# Substitutions in a minibinder against a LacI/GalR-like sensor domain

The target is a bacterial transcriptional regulator LacI/GalR-like sensor domain-containing protein.

Target sequence: MFTPHPLHDVDHEHLIYHSTQRFLEAGHRRIAIMNPPEFLNYTGLRLRGYRRVFADAGLQVDPDLIHNSALSFETGCESMNRFLKLDSPPTAFIAPGVSSALGMLNALQNANLQLGVDVGLIAFEGTRFLGFNSPGISAYHASLEEAGEQLCSLLLRRLGGEPAMALQRVKNAEYRDRGSG

Starting binder: SEKERKLSVNRMLKRIAEEALAFYEDVKAKGGGYDPKFVQSQINDLKSVIRLYSEKIAAVEAQ

Here is the predicted structure of the unmutated complex.
């Protein structure tokens, strides 16, 4: 069985449920998820976690906020561009891996002057977790510069699944002043 | 300034790509539970991403 990630390394449903729930608790309502192609075993698990958060909250899932695609920088860019073209664009994003997350962030950066809102992005790479938060574009830029080196190192070292919130508590004052997510 | 913001963001994104590349190169060397074709595709992609951000940084610096 060859998959992009070993299925038994990560509880994909619970990771996505937790991440989606955190975005909802932070006030995001339109939360986009990009996934690997549907033929991969864990895509269904991730989508179940996502859908369950909305069902538990009594909210409907908008199928335009779900995009399944190959895992690359380019598909991450394409996926983000699709989300940003929606009539009511999402403000929170879940990416399926680091390459896709970097593509999504590149597309968001290219559109940042037009977006004008706080955004959050979370990515998973196997057992690795990568999280970004921004209170608007200018604050996003400043927060990303100072925290990015530390946040990236911490998230990459967190192989094995400790929640991003534990890492965020280490940096709490800076992120709470500058973002939601 | 706008120039400083662009440089800061692009440098951070490049650093993330570099750390992710180091991770996947370590996976390739040790032979983990990952699909070898997937690992190689991520290595190739991240190298291109690092080049992209290096070029963006140079372009902004030249402005």
């Amino acid at each position: 069985m060859f998959t992009p990630h070993p299925l038994h390394d990560v509880d994909h449903e619970h990771l996505i449920y937790h991440s989606t729930q955190r975005f909802l608790e932070a006030g995001h309502r339109r939360i986009a998820i990009m996934n690997p192609p549907e033929f991969l075993n864990y895509t269904g698990l991730r989508l179940r976690g996502y859908r369950r958060v909305f069902a538990d909250a009594g909210l409907q899932v908008d199928p335009d906020l779900i995009h399944n695609s190959a895992l690359s920088f380019e598909t991450g860019c394409e996926s983000m561009n699709r989300f940003l073209k929606l009539d009511s664009p999402p403000t929170a994003f879940i990416a399926p891996g680091v390459s896709s997350a970097l593509g999504m962030l590149n597309a968001l950066q290219n559109a940042n002057l037009q977006l004008g809102v706080d955004v959050g992005l979370i990515a998973f790479e196997g057992t690795r977790f990568l999280g970004f938060n921004s209170p608007g574009i200018s604050a996003y830029h400043a927060s990303l510069e100072e925290a990015g080196e530390q946040l990236c190192s911490l998230l990459l070292r967190r192989l094995g699944g400790e929640p991003a919130m534990a890492l965020q508590r280490v940096k709490n004052a800076e992120y709470r002043d500058r973002g939601s997510g | 300034s706008e120039k400083e913001r662009k440089l800061s963001v692009n440098r951070m994104l490049k650093r993330i790509a570099e750390e992710a590349l180091a991770f996947y190169e370590d996976v390739k060397a040790k032979g983990g539970g990952y699909d070898p074709k997937f690992v190689q595709s991520q290595i190739n992609d991240l190298k291109s991403v690092i080049r992209l951000y290096s070029e963006k940084i140079a372009a902004v610096e030249a402005q």

All structures and binding outcomes here are computed predictions, not experimental observations.

## 1. E4N, R15N, Y34K and V49W

The starting binder is the first template. Its Glu4 and Arg15 make no stable target contact, while loop residue Tyr34 rests on target Pro6 and Val49 on target Phe73. Together, the substitutions are predicted to be severely damaging. No reliable binding mode emerges, perhaps because tryptophan crowds Phe73, although no single cause is isolated.

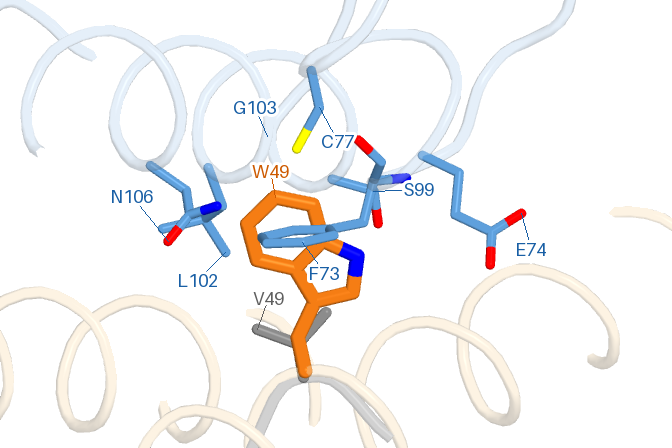
V49W overlaid on the earlier pose near target Phe73 and Leu102, with the old side chain gray, the new one orange and target residues blue. These views use one predicted model apiece and draw its polar contacts as dashes; the description keeps to bonds found in a majority of the models.

## 2. Y34T

Threonine alone replaces binder Tyr34, removing the ring that lies against target Pro6. The substitution is predicted to be tolerated, and the template is kept. Thr34 finds no lasting partner, suggesting that this loop contact is dispensable.

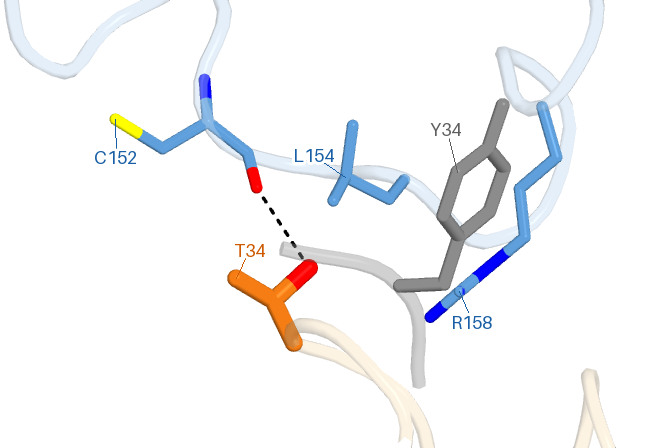
Y34T near target Cys152, Leu154 and Arg158, with the old binder superimposed on the new pose.

## 3. S8W and K56L

Binder Ser8 grazes target Glu145, and Lys56 hydrogen-bonds to target Asn106. The pair is expected to hurt badly and is discarded. The binder cannot be placed reliably; added bulk at position 8 or lost polarity at 56 could be responsible.

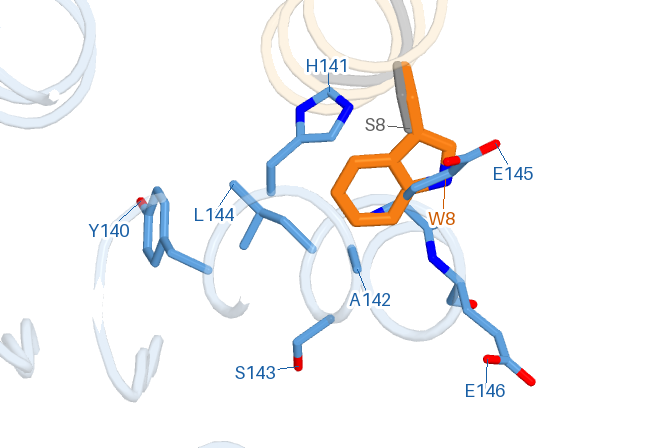
S8W overlaid on the earlier pose near target Ser143, Leu144 and Glu145.

## 4. L46R

Leu46, in the binder's second helix, lightly touches target Ser99 and Leu102. Arginine here is predicted to be highly damaging and is not retained. No dependable pose results, probably because a long, charged side chain suits this largely nonpolar patch poorly.

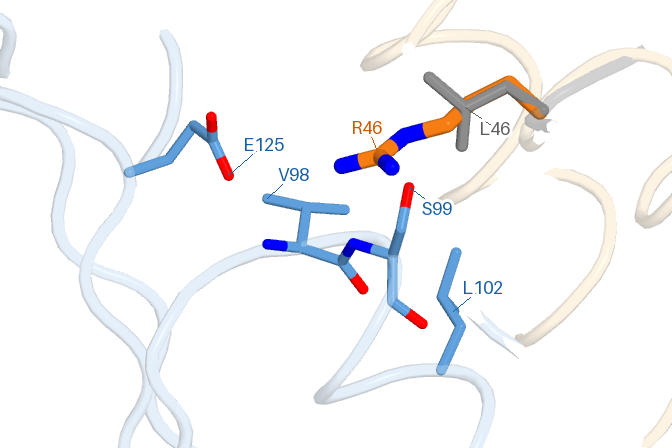
L46R overlaid on the earlier pose beside target Val98, Ser99 and Leu102.

## 5. A17F and A20I

In the binder's first helix, Ala17 brushes target Leu102 and Ala20 sits against target Val98. Enlarging both is expected to hurt greatly, so the template stands. The complex no longer has a well-defined arrangement, and either larger side chain may hold the helix off the target.

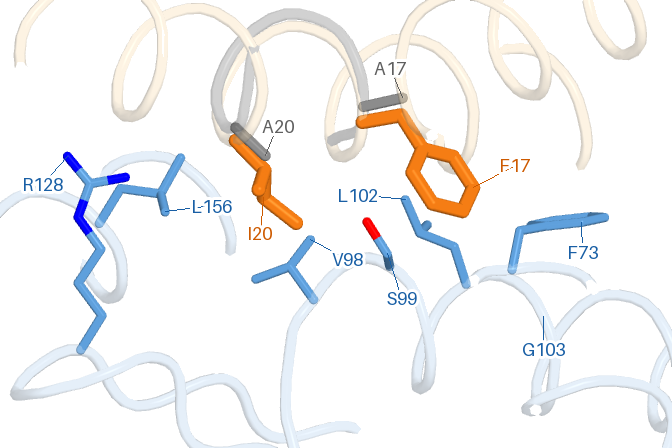
A17F and A20I overlaid on the earlier pose near target Val98 and Leu102.

## 6. L13M

Leu13, in the binder's first helix, contacts target Leu102. Methionine is predicted to be advantageous, and this variant becomes the template. Met13 reaches target Leu105 and Asn106 as well as Leu102, so its longer, flexible side chain probably fits this helical surface more fully. As the binder shifts, its Tyr53 gains hydrogen bonds to target Asn106 and Gln109, while its Lys56 releases Asn106 and its Glu19 leaves target Leu156.

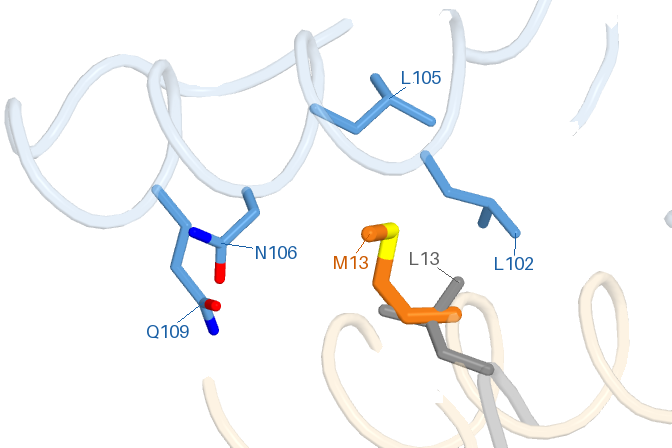
L13M against target Leu102, Leu105, Asn106 and Gln109.

## 7. M13L and F23I

Binder Met13, which spans target Leu102, Leu105 and Asn106, reverts to leucine. Phe23, now only skimming target Glu125, becomes isoleucine. This variant is expected to hurt binding and is set aside. Leu13 reaches only Leu102, Ile23 grazes target Thr127, and binder Tyr53 loses its bond to target Gln109. The reversion plausibly undoes the earlier gain, though F23I may contribute.

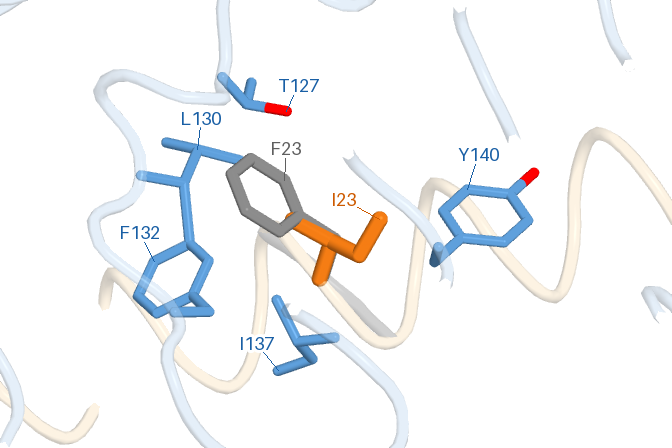
F23I near target Thr127, Leu130 and Phe132, with the old binder superimposed on the new pose.

## 8. F38V and L46F

Binder Phe38 has marginal contact with target Pro4, as does Leu46 with target Ser99 and Leu102. The combination is predicted to be tolerated, without displacing the template. Val38 has no stable partner, whereas Phe46 lies against target Val98, Ser99 and Leu102. That added packing may be offset by lost hydrogen bonds from binder Tyr24 to target Glu125 and from binder Gln42 to the target Leu71 backbone.

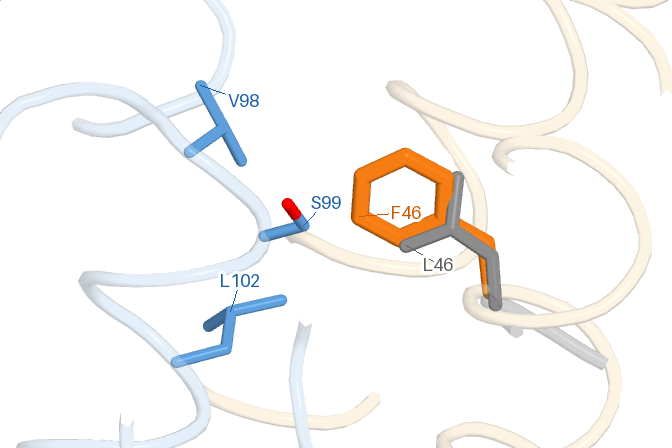
L46F beside target Val98, Ser99 and Leu102.

## 9. L46V and L52V

Two binder leucines are shortened: Leu46, at the edge of target Ser99 and Leu102, and Leu52, which rests on target Phe73. The result is predicted to be strongly damaging, and both leucines stay. Val46 only brushes Ser99, and Val52 trades Phe73 for a faint contact with target Asn106. Valine probably lacks the reach needed at one or both sites.

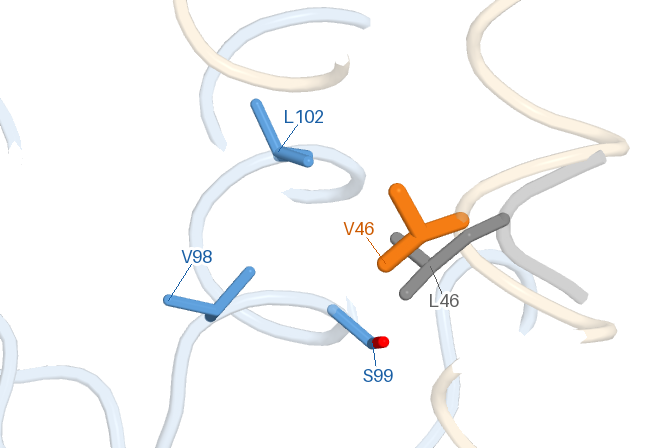
L46V beside target Val98, Ser99 and Leu102.

## 10. L52A

Binder Leu52, a partner of target Phe73, is cut back to alanine. This single substitution is expected to hurt substantially and is dropped. Ala52 makes no sustained contact, which points to nonpolar coverage of the Phe73 ring as important.

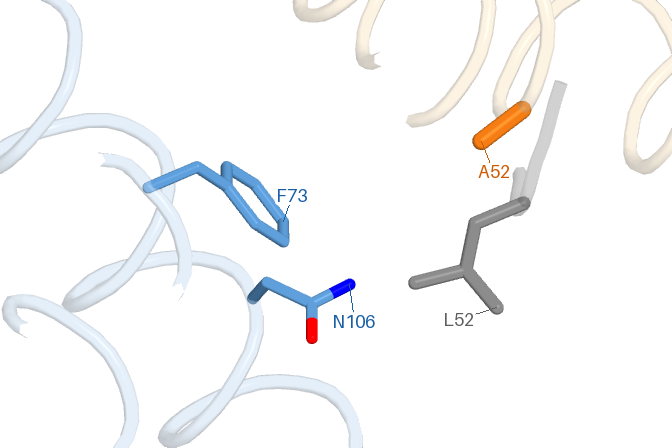
L52A near target Phe73 and Asn106.

## 11. R5F and F38M

Binder Arg5 and Phe38 make only glancing contact with target Gln114 and Pro4, respectively. Changing both is predicted to be damaging, leaving the template in place. Phe5 settles against target Arg158, and Met38 has no steady partner. Target Ser99 now bonds to binder Asp45 instead of Gln42. These mixed changes offer no clear explanation.

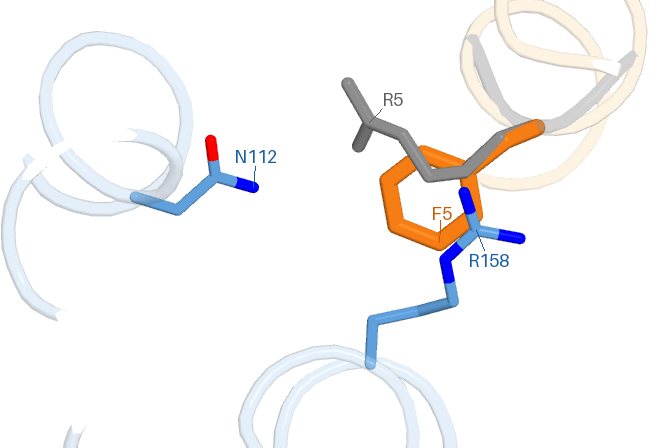
R5F near target Asn112 and Arg158, with the old binder superimposed on the new pose.

## 12. D45A

Asp45, in the binder's second helix, hydrogen-bonds to the backbone of target Phe73. Alanine is expected to hurt severely, so aspartate is kept. No trustworthy pose remains. A carboxylate can accept a hydrogen bond from a backbone amide, as a methyl group cannot, and this bond likely anchors the helix.

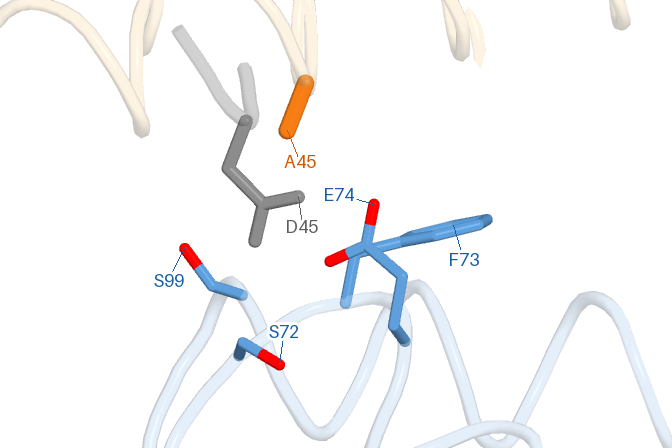
D45A near target Ser72, Phe73, Glu74 and Ser99.

## 13. L46F, V49A, L52I and Y53K

In the binder's second helix, Leu46 grazes target Ser99 and Leu102, Val49 and Leu52 contact target Phe73, and Tyr53 bonds to target Asn106 and Gln109. The set is predicted to be very damaging and is not adopted. Yet Ala49, Ile52 and Lys53 keep their predecessors' partners, and Phe46 packs as in variant 8. The binder's first helix moves toward target Phe129 and Leu130, and the bonds to target Glu125 and Leu71 disappear. Variant 8 also lacks those bonds, so they do not explain the decline alone.

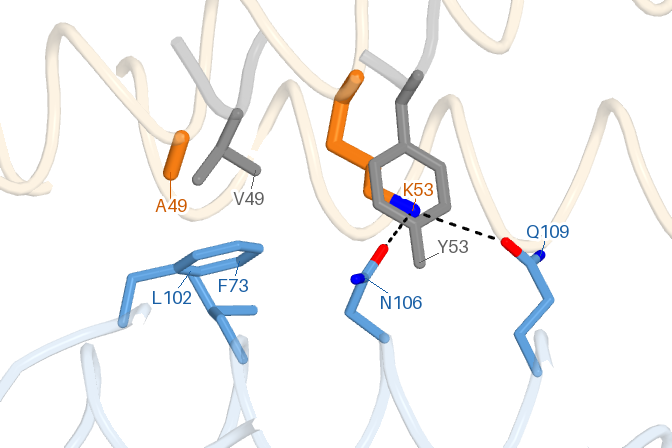
Y53K and V49A near target Phe73, Asn106 and Gln109.

## 14. Q42E and Y53S

Binder Gln42 hydrogen-bonds to target Ser99 and the Leu71 backbone, and Tyr53 to target Asn106 and Gln109. Replacing both is predicted to be tolerated, with no change of template. Glu42 keeps only the Ser99 bond, and Ser53 loses contact. Binder Lys56 now bonds to target Asn106 and Asn110, possibly compensating.

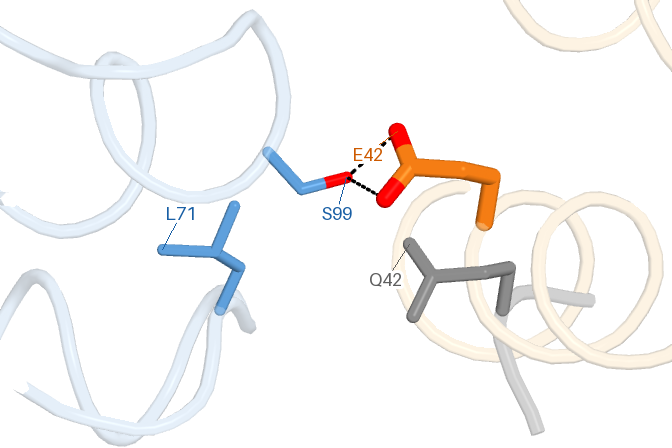
Q42E beside target Leu71 and Ser99.

## 15. A20G and F38Y

Binder Ala20 lies against target Val98, while Phe38 just reaches target Pro4. These substitutions are expected to help, and both enter the template. Gly20 only skims Val98, which binder Leu46 now engages, and Tyr38 rests on target Leu71. Glycine may allow a closer approach and tyrosine may suit the partly polar loop surface, but their effects are not separated.

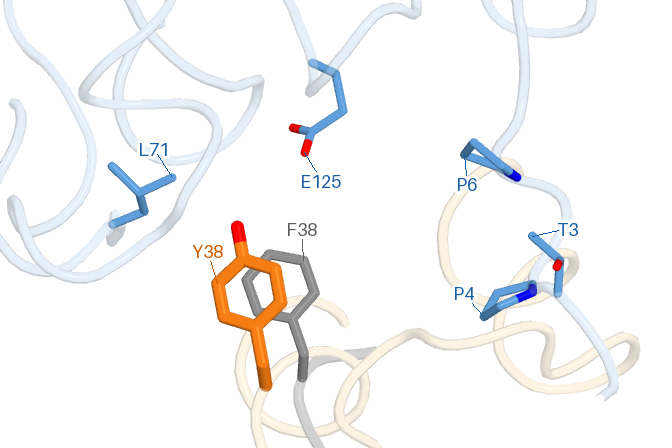
F38Y among target Pro4, Pro6, Leu71 and Glu125.

## 16. V9G, Y24F, G32L and Y53M

Binder Val9 grazes target Gln109, and loop residue Gly32 has no stable contact. Tyr24 lies against target Val98 and Glu125, hydrogen-bonding to the latter, and Tyr53 bonds to target Asn106 and Gln109. The combination is predicted to be advantageous and is carried forward.

Gly9 and Leu32 add no contacts, and Phe24 keeps the packing without the hydrogen bond. Met53 joins the side chains on target Phe73, while binder Lys56 regains target Asn106. Fuller burial of Phe73 may outweigh the lost bonds, although no substitution can be credited individually.

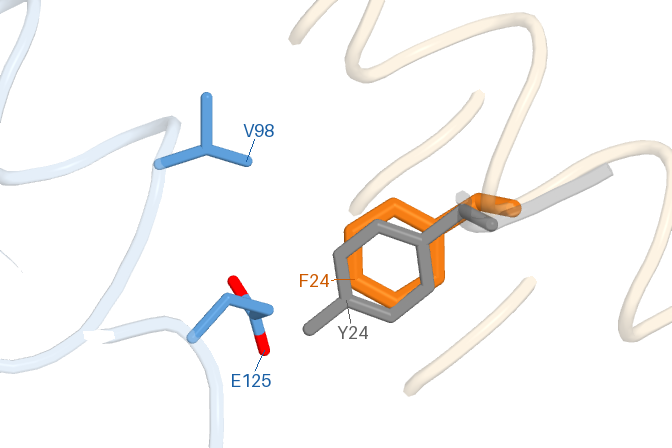
Y24F against target Val98 and Glu125.

## What the predictions favor

Variant 16 is the best design overall. It carries V9G, L13M, A20G, Y24F, G32L, F38Y and Y53M, has a confidently modelled interface, and is predicted to bind far better than the starting design.

Final binder: SEKERKLSGNRMMKRIAEEGLAFFEDVKAKGLGYDPKYVQSQINDLKSVIRLMSEKIAAVEAQ

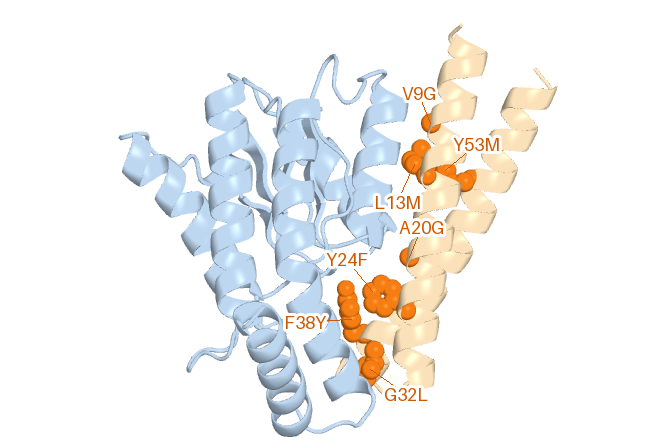
The final complex, with the target pale blue, the binder pale orange and side chains that differ from the start shown as orange spheres.

The predictions favor nonpolar coverage of two target patches. Phe73 takes binder Val49, Leu52 and Met53. The helical face from Val98 to Asn106 takes binder Met13, Ile16, Phe24 and Leu46, with methionine at 13 the only gain shown in isolation. A small residue at binder position 20 appears to suit this face.

Polar partners border these patches. The best supported is binder Asp45, which bonds to target Ser99 and the Phe73 backbone. Binder Gln42 bonds to target Ser99 and the Leu71 backbone, Asn10 to target Gln109, and Lys56 to target Asn106. Binder Tyr38 packs against target Leu71 and, in the final model, bonds to target Glu125. The binder's Tyr34 ring and the hydroxyls at 24 and 53 appear expendable.

The models disfavor arginine at binder position 46, alanine at 45 and truncation of Leu52. Added bulk at 8, 17, 20 or 49 also warrants caution, although that evidence comes only from combined substitutions.